Engineer: The target is the putative reactive intermediate deaminase TdcF from Enterobacterales: MESCILFLIVGNEIQWCQLRQNATSELLDHNKSLLVISGQIGMRQDGFVPKEQSQQFSLALDNIRKNVEAQGLSVSDIIKMTFYWGGETLPAEERNLILTPWLQGHQPCMTMVTVKGLARPDLLIEIEAFAEGKIANSDNKYSARS

The starting antibody Fv, numbered sequentially along each chain, is: VH: QVQLQESGPGLVKPSETLSLTCTVSGFSLSDFFLHWVRQAPGKGLEWLGVITVAGTPAYNTPFTSRLTISVDTSKNQFSLKLSSVTAADTAVYYCARRSSGALRHWGQGTLVTVSS VL: EIVLTQSPDFQSVTPKEKVTITCRASQSVGSYLHWYQQKPDQSPKLLIKHATKSVSGIPSRFSGSGSGTDFTLTINSLEAEDAATYYCQQSNSFPYTFGQGTKLEIK

A model of the two together, with the target as the first chain:
Amino acid sequence: MESCILFLIVGNEIQWCQLRQNATSELLDHNKSLLVISGQIGMRQDGFVPKEQSQQFSLALDNIRKNVEAQGLSVSDIIKMTFYWGGETLPAEERNLILTPWLQGHQPCMTMVTVKGLARPDLLIEIEAFAEGKIANSDNKYSARS
Amino acid sequence: QVQLQESGPGLVKPSETLSLTCTVSGFSLSDFFLHWVRQAPGKGLEWLGVITVAGTPAYNTPFTSRLTISVDTSKNQFSLKLSSVTAADTAVYYCARRSSGALRHWGQGTLVTVSS
Amino acid sequence: EIVLTQSPDFQSVTPKEKVTITCRASQSVGSYLHWYQQKPDQSPKLLIKHATKSVSGIPSRFSGSGSGTDFTLTINSLEAEDAATYYCQQSNSFPYTFGQGTKLEIK
């Protein structure tokens, strides 16, 4: 079992617990493909972006899941996630109410940072990810770019 | 536009289960957290718990063995069940919606009295 | 759990006066502290969010200050309609907790 040890001291309190439940490292299997997922924002297919950060977070995770599923993979194939929080970050327990069930026990490597802003001022979270697996029938995976 | 309304029996006998429903209108349940808060007569506010649209709850520690919060997104309804009630559970029960980090939208509240 | 202690518990005040209510947290809540007004037989009403940020529809005479453990709600010129009970609430961690309340009455 591996644990992520991350210490960030803000004022007189430790903000990040060293007992985070995620992988500290992941070896790639050279017999598998690496899927790289562009940063996903909390946007629906119709282009709507909710005002609430928690709603954007749920949508961004849903968009990550859709990206891995489009390649025949699942959330359990994700090896790394990076979360870019715009503005004030959701408190950890609120964040985990959304994230923990979405992971279904999977523990990818994770980085979370707070940034001064994302590409637009209404964006409050962006998530990028990497996954590893056997890509289903690659000749059927091409999609038109708009 | 967002409206929350609590409903349920106003009287519950000791040792029985208190059961309440919060109906949400003017907004889809698929997109927010719902909180339950209560207030005993003449007393302050006490947070009971929260549930996500996906059905993931968190409960205040004293209630973890007695409290169940659930969601039915097809009916835009959240439910609260508190088992083994006593007179100490007599209170006005509120549902509230989180917005911008705070409890922005509250129902009107419903008084539940626990009495023989 | 984070205990919020308000001061005073009760205050009888004259209209037009400046009123200050304090809230002290047992440990840091950062800026995750909110203020509510509750009139008799009504639901709580959000006044100030994230310690200092205004809420639409709330009169400008209400303001908030502080961070970490010490917070203040200020009513700069009290009006008769401001007679109510005021609560602070933290959302830094579960369980959410409320202060015990401060009741304001008009003299």
């Amino acid at each position: 079992m591996e644990s992520c040890i991350l210490f960030l001291i803000v004022g007189n309190e430790i903000q990040w617990c060293q007992l985070r439940q995620n992988a500290t490292s992941e070896l790639l299997d050279h017999n598998k493909s690496l899927l790289v997922i562009s940063g996903q924002i909390g946007m629906r297919q119709d282009g709507f972006v909710p005002k609430e950060q928690s709603q954007q977070f749920s949508l961004a995770l849903d968009n990550i899941r859709k990206n891995v599923e489009a390649q025949g993979l699942s959330v359990s194939d994700i090896i790394k996630m990076t979360f870019y929080w715009g503005g004030e970050t959701l408190p950890a327990e609120e964040r985990n109410l959304i994230l923990t069930p979405w992971l279904q026990g999977h523990q990818p490597c994770m980085t979370m940072v707070t940034v001064k802003g994302l590409a637009r001022p209404d964006l409050l979270i962006e998530i990028e990810a990497f996954a590893e697996g056997k890509i289903a029938n690659s000749d059927n995976k091409y999609s038109a770019r708009s | 536009q967002v409206q929350l309304q609590e409903s349920g029996p106003g009287l519950v006998k000791p040792s029985e289960t208190l059961s309440l429903t919060c109906t949400v209108s003017g907004f889809s349940l698929s997109d927010f957290f719902l909180h339950w808060v209560r207030q005993a007569p003449g007393k302050g506010l006490e947070w009971l718990g929260v549930i996500t649209v996906a059905g993931t709850p968190a409960y205040n520690t004293p209630f973890t063995s007695r409290l169940t919060i659930s969601v039915d997104t097809s009916k835009n309804q959240f439910s609260l069940k508190l088992s083994s009630v006593t007179a100490a559970d007599t209170a006005v029960y509120y549902c509230a919606r989180r917005s911008s980090g705070a409890l922005r939208h509250w129902g009107q509240g419903t008084l539940v009295t626990v009495s023989s | 759990e984070i205990v919020l202690t308000q001061s005073p518990d009760f205050q009888s005040v004259t209209p037009k006066e400046k009123v200050t209510i304090t809230c002290r947290a047992s440990q840091s809540v950062g800026s995750y502290l909110h203020w509510y007004q509750q009139k008799p037989d009504q639901s709580p009403k959000l006044l100030i969010k994230h310690a200092t940020k205004s809420v639409s529809g709330i009169p400008s005479r209400f303001s908030g200050s502080g961070s970490g453990t010490d917070f203040t709600l200020t009513i700069n010129s009290l009006e008769a309609e401001d007679a109510a009970t005021y609560y602070c609430q933290q959302s830094n961690s579960f369980p959410y907790t409320f202060g015990q309340g401060t009741k304001l009455e008009i003299k």

Analyst: All structures and binding effects here are predictions, not measurements, and may be mistaken.

Engineer: Is heavy-chain Asp31→His + Val50→Leu predicted to bind better or worse than the starting design, our reference? Asp31 lies against target Gln55, with a backbone hydrogen bond, and Val50 grazes target Leu97.

Analyst: Worse, by prediction. Leu50 meets target Leu97 more fully, but His31 lacks the hydrogen bond and the pose shifts. The added bulk may unseat the antibody.

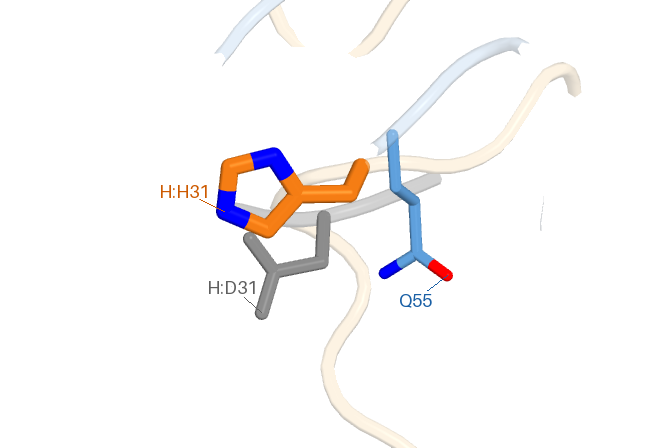
Heavy-chain Asp31→His with target Gln55, showing the old side chain in gray, the new in orange and the target in blue. Only one of the repeated predictions is pictured each time, with dashes for its possible hydrogen bonds; some don't hold up in repeat predictions, and the text doesn't count them.

Engineer: Is light-chain Ser28→Tyr + Tyr32→Trp + Phe94→His expected to be a better binder? Ser28 has no stable contact, Tyr32 touches target Pro91 and hydrogen-bonds to target Thr89's backbone, and Phe94 covers target Glu93, Glu94 and Leu97.

Analyst: No, it is predicted to be on par, so the reference stays. Trp32 keeps only target Pro91 and His94 only target Glu93, suggesting that other rings can suffice here.

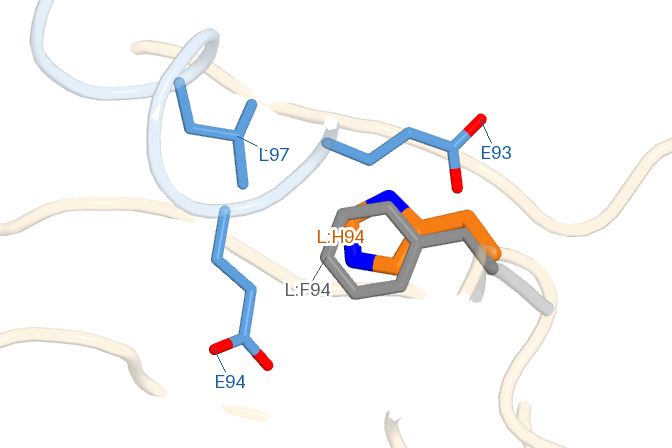
Light-chain Phe94→His with target Glu93, Glu94 and Leu97.

Engineer: Does heavy-chain Phe32→Tyr + light-chain Tyr32→Ser enhance predicted binding? The phenylalanine brushes target Gln55, while the light-chain tyrosine holds target Thr89 and Pro91.

Analyst: No, it reduces predicted binding. The new tyrosine meets target Glu52, but the serine holds nothing, and heavy-chain Thr52 loses target Leu97. Removing the light-chain ring is the likelier cost.

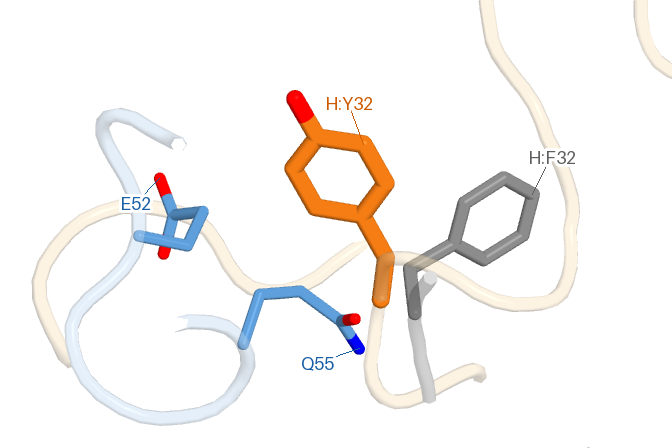
Heavy-chain Phe32→Tyr with target Glu52 and Gln55.

Engineer: Would heavy-chain Thr56→Trp + light-chain Tyr32→Val be expected to bind better or worse? Thr56 rests on target Leu97 and Pro101, and Tyr32 engages target Thr89 and Pro91.

Analyst: Far worse in the prediction, with no reliable pose to explain it. Crowding by tryptophan and loss of the tyrosine ring are both possible causes.

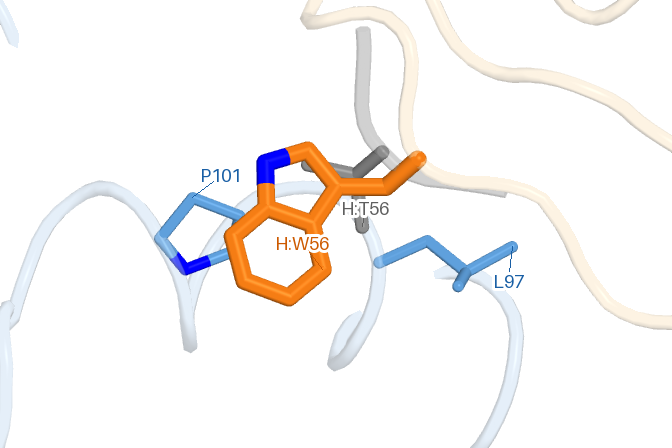
Heavy-chain Thr56→Trp with target Leu97 and Pro101.

Engineer: Is heavy-chain Val53→Phe + Ala54→Leu predicted to be a better binder? Neither CDR-H2 residue touches the target consistently.

Analyst: Yes, it is predicted to be better and becomes the reference. Phe53 nestles against target Ser54, Gln55, Ser58 and Ile98, while Leu54 skims the last two. Heavy-chain Phe32 also gains target Glu52. The new ring probably fills unused space against the helices, though neither mutation is tested alone.

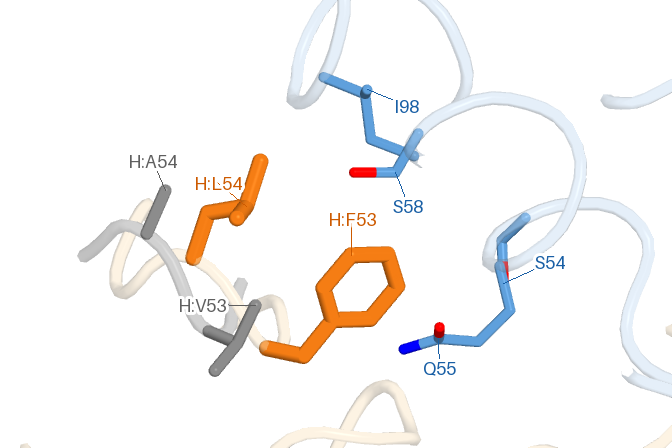
Heavy-chain Val53→Phe + Ala54→Leu with target Ser54, Gln55, Ser58 and Ile98.

Engineer: Does heavy-chain Phe33→Lys + light-chain Ser91→Trp enhance modelled binding? Phe33 sits against target Ser54 and Ile98, and Ser91 just reaches target Pro91 and Glu94.

Analyst: No, predicted binding falls sharply, and the pose is uncertain. A charge may be unwelcome beside nonpolar target Ile98, and tryptophan may not fit.

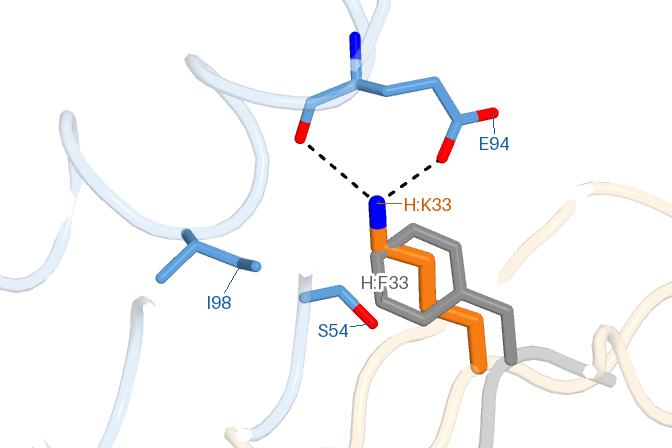
Heavy-chain Phe33→Lys with target Ser54, Glu94 and Ile98.

Engineer: Is heavy-chain Arg98→Thr + Ser100→Asp + Leu103→Ile predicted to bind better or worse? In CDR-H3, Arg98 salt-bridges target Glu94, Ser100 has a backbone hydrogen bond to target Glu52, and Leu103 makes no lasting contact.

Analyst: Worse, as modelled. Thr98 and Ile103 engage nothing, and heavy-chain Phe33 trades target Ser54 for Glu94. Asp100 lands near target Glu88, where like charges probably repel.

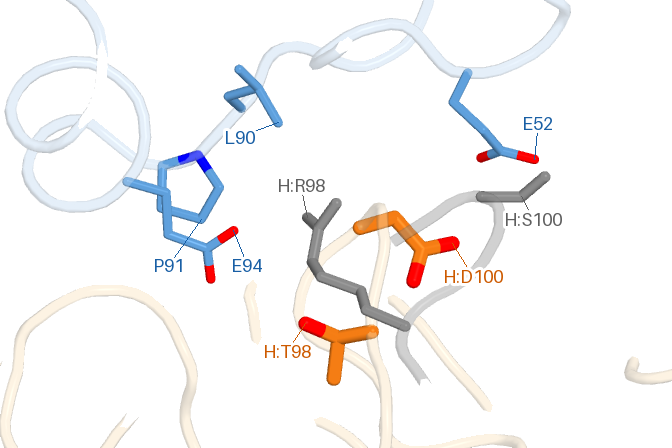
Heavy-chain Arg98→Thr + Ser100→Asp with target Glu52, Leu90, Pro91 and Glu94.

Engineer: Is heavy-chain Leu54→Arg + Ser99→Ile predicted to be a better binder? Leu54 skims target Ser58 and Ile98, and Ser99 grazes target Glu52.

Analyst: No, it is expected to be poorer. Arg54 salt-bridges target Asp62 and Ile99 leans on target Glu52, but heavy-chain Phe53 loses target Ile98. The new charge pair may not repay that lost hydrophobic contact.

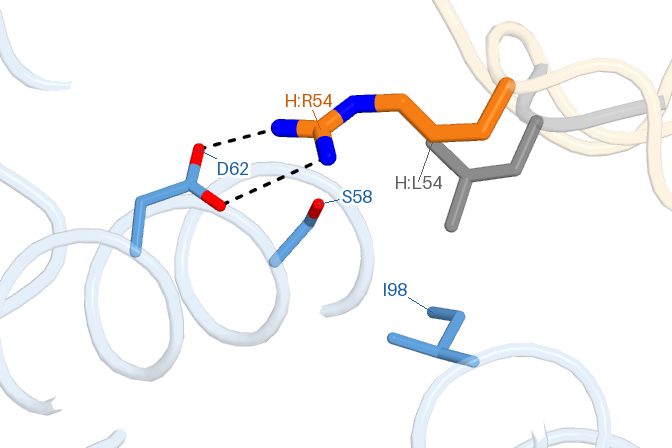
Heavy-chain Leu54→Arg with target Ser58, Asp62 and Ile98.

Engineer: Does heavy-chain Ser30→Thr + light-chain Lys53→His + light-chain Phe94→Arg enhance computed binding? Ser30 has a backbone hydrogen bond to target Gln55, Lys53 salt-bridges target Glu88, and Phe94 covers target Glu93, Glu94 and Leu97.

Analyst: No, it greatly reduces predicted binding. Thr30 disengages, His53 only brushes target Glu88, and heavy-chain Thr56 loses target Leu97. Arg94 salt-bridges target Glu93 but leaves target Glu94. The combined losses likely outweigh that bridge.

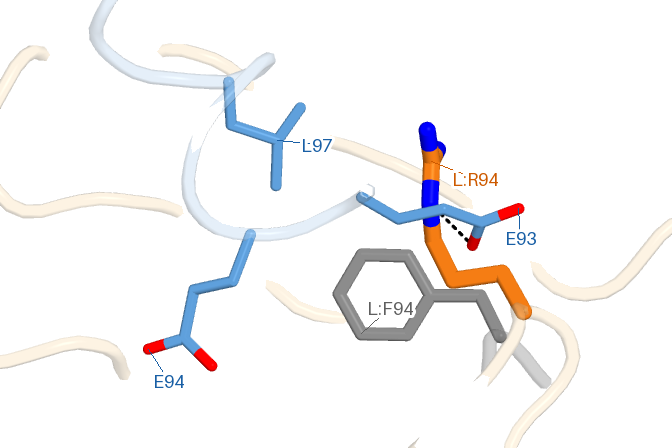
Light-chain Phe94→Arg with target Glu93, Glu94 and Leu97.

Engineer: Would heavy-chain Phe53→Tyr + heavy-chain Arg98→His + light-chain Tyr32→Phe be expected to bind better or worse? Phe53 spans target Ser54, Gln55, Ser58 and Ile98, Arg98 pairs with target Glu94, and Tyr32 holds target Thr89 and Pro91.

Analyst: Worse, by prediction. Tyr53 keeps only target Ser58, adding a hydrogen bond there. His98 hydrogen-bonds to target Glu94, and light-chain Phe32 loses target Thr89. Packing also thins nearby, which may contribute.

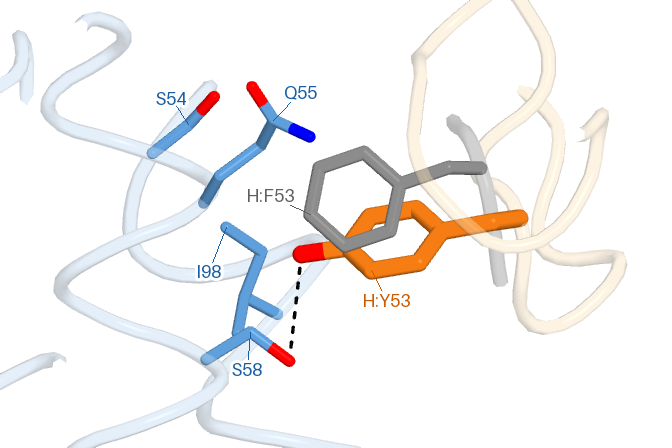
Heavy-chain Phe53→Tyr with target Ser54, Gln55, Ser58 and Ile98.

Engineer: Is light-chain His50→Lys + Ser93→His + Phe94→His expected to be a better binder? His50 rests on target Glu88, Ser93 grazes target Glu93, and Phe94 covers target Glu93, Glu94 and Leu97.

Analyst: No, it is predicted to be much poorer, with no dependable pose to show why. His94 appears in the earlier neutral variant, so suspicion leans toward the other mutations or the combination.

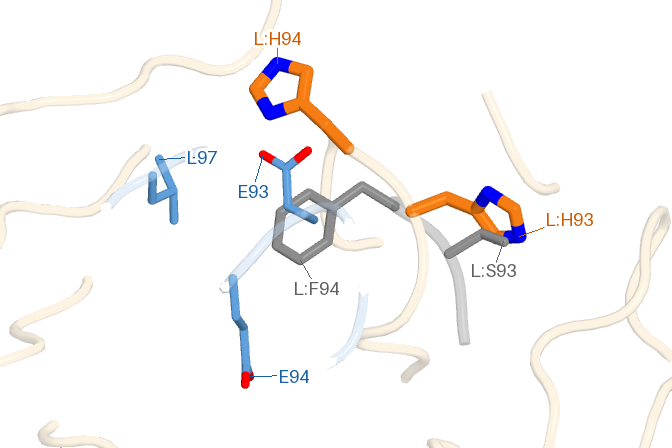
Light-chain Ser93→His + Phe94→His with target Glu93, Glu94 and Leu97.

Engineer: Does heavy-chain Phe33→Leu + heavy-chain Phe53→Leu + light-chain Tyr32→Ala enhance predicted binding? Both phenylalanines contact target Ser54 and Ile98, and the tyrosine holds target Thr89 and Pro91.

Analyst: No, computed binding drops steeply, and no clear pose emerges. Smaller side chains probably cannot replace these broad rings, though their individual shares are unknown.

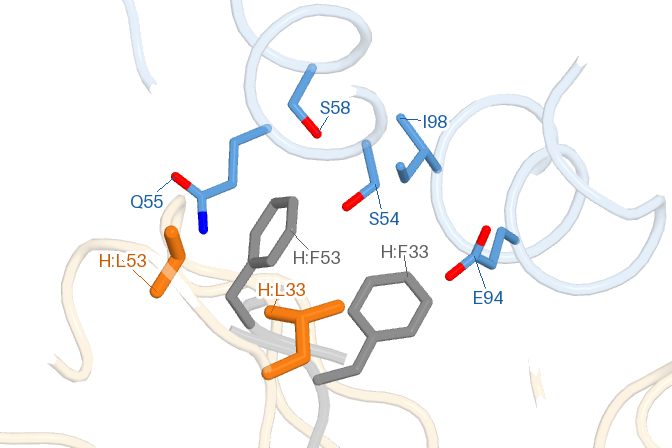
Heavy-chain Phe33→Leu + Phe53→Leu with target Ser54, Gln55, Ser58, Glu94 and Ile98.

Engineer: Is heavy-chain Phe53→Tyr + Ser99→Asn predicted to bind better or worse? Phe53 spans target Ser54, Gln55, Ser58 and Ile98, while Ser99 grazes target Glu52.

Analyst: Worse, as modelled. Asn99 hydrogen-bonds to target Glu52, but heavy-chain Phe32 loses that residue and Tyr53 finds no stable contact. Both Tyr53 variants lose packing, suggesting that the hydroxyl fits poorly.

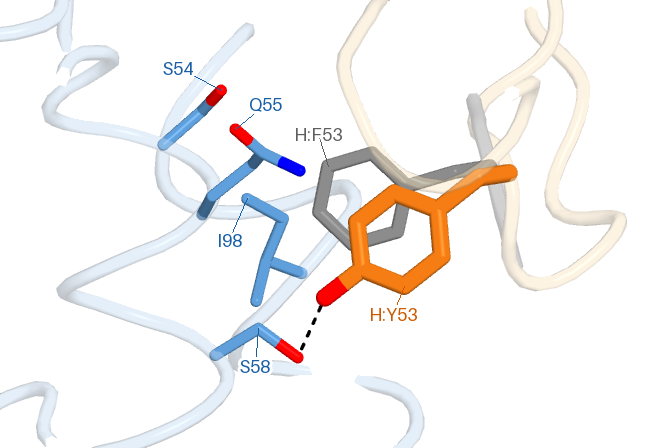
Heavy-chain Phe53→Tyr with target Ser54, Gln55, Ser58 and Ile98.

Engineer: Is heavy-chain Phe32→Tyr + heavy-chain Thr56→Val + light-chain Ser93→Tyr expected to be a better binder? Phe32 meets target Glu52, Thr56 rests on target Leu97, and Ser93 grazes target Glu93.

Analyst: Yes, it is predicted to be better and becomes the reference. Both tyrosines keep the existing contacts, while Val56 sits against target Pro101. A nonpolar valine may suit that proline, but the contacts do not clearly explain the gain.

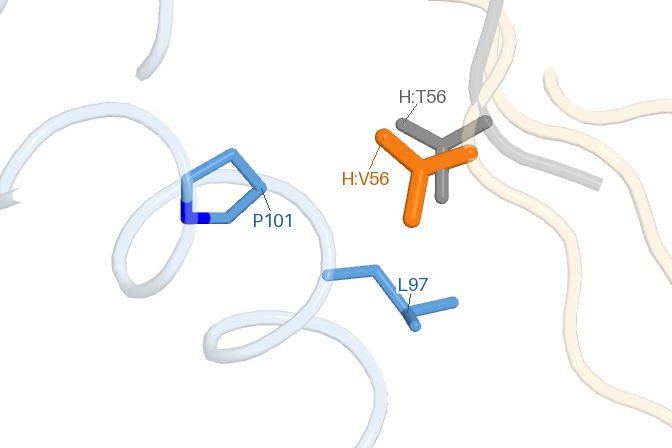
Heavy-chain Thr56→Val with target Leu97 and Pro101.

Engineer: Does heavy-chain Arg98→Ser + light-chain Asn92→Tyr + light-chain Tyr96→Arg enhance modelled binding? Arg98 salt-bridges target Glu94, which Tyr96 both touches and hydrogen-bonds to, and Asn92 brushes target Pro91.

Analyst: No, it reduces predicted binding. Ser98 disengages, Arg96 takes over the salt bridge, and Tyr92 lies on target Pro91. Target Glu88 gains a hydrogen bond from light-chain Tyr32 but loses light-chain His50. A relocated charge may not replace the paired hold on target Glu94.

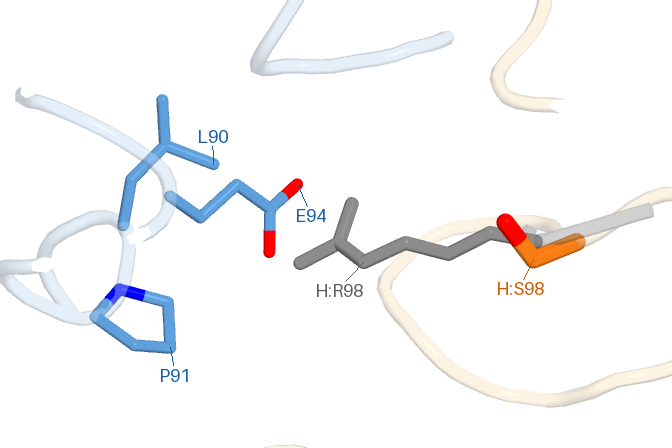
Heavy-chain Arg98→Ser with target Leu90, Pro91 and Glu94.

Engineer: Would heavy-chain Arg98→Gln + light-chain Ser91→Ala + light-chain Tyr93→Ser be expected to bind better or worse? Arg98 pairs with target Glu94, Ser91 skims target Pro91 and Glu94, and Tyr93 grazes target Glu93.

Analyst: Better, by prediction, making it the reference. Gln98 hydrogen-bonds to target Glu94, which heavy-chain Phe33 now also contacts. Ala91 and Ser93 only brush target Pro91 and Glu93, respectively. The salt bridge appears dispensable, though no single mutation can take the credit.

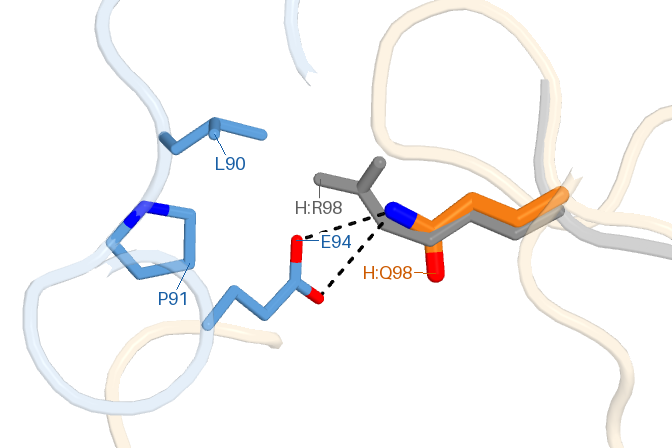
Heavy-chain Arg98→Gln with target Leu90, Pro91 and Glu94.

Engineer: Which design is best overall?

Analyst: This reference, which has a confidently modelled interface and is predicted to bind far better than the start. It carries heavy-chain Phe32→Tyr + Val53→Phe + Ala54→Leu + Thr56→Val + Arg98→Gln and light-chain Ser91→Ala: VH: QVQLQESGPGLVKPSETLSLTCTVSGFSLSDYFLHWVRQAPGKGLEWLGVITFLGVPAYNTPFTSRLTISVDTSKNQFSLKLSSVTAADTAVYYCARQSSGALRHWGQGTLVTVSS VL: EIVLTQSPDFQSVTPKEKVTITCRASQSVGSYLHWYQQKPDQSPKLLIKHATKSVSGIPSRFSGSGSGTDFTLTINSLEAEDAATYYCQQANSFPYTFGQGTKLEIK

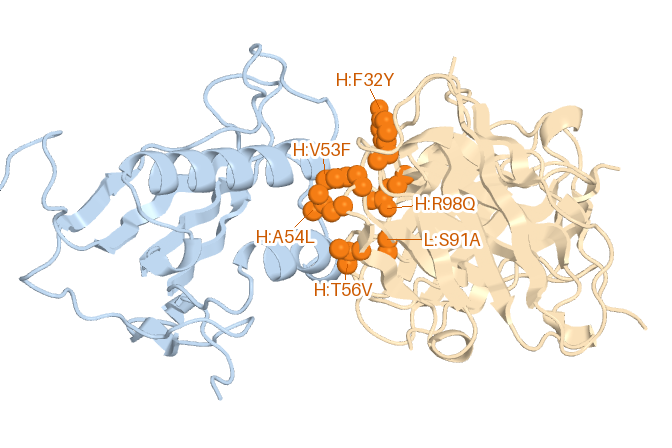
The final complex, with the target pale blue, the binder pale orange and side chains that differ from the start as orange spheres.

Engineer: What does this target want from a binder?

Analyst: The predictions favor aromatic packing: heavy-chain Phe33 and Phe53 around target Ser54 and Ile98, light-chain Phe94 on target Glu93 and Leu97, and a ring at light-chain position 32 over target Pro91.

They also favor polar partners for the glutamates. Heavy-chain Gln98 and light-chain Tyr96 hydrogen-bond to target Glu94, light-chain His50 and Lys53 engage target Glu88, and heavy-chain Tyr32 and Ser100 meet target Glu52.

Because the mutations come in groups, the cautions are inferences. The predictions disfavor shrinking those rings, adding a hydroxyl to heavy-chain Phe53, shortening heavy-chain residue 98 beyond reach of target Glu94, placing an acid near target Glu88, and putting tryptophan at heavy-chain 56 or light-chain 91. A new salt bridge appears to be a poor trade when it costs established contacts.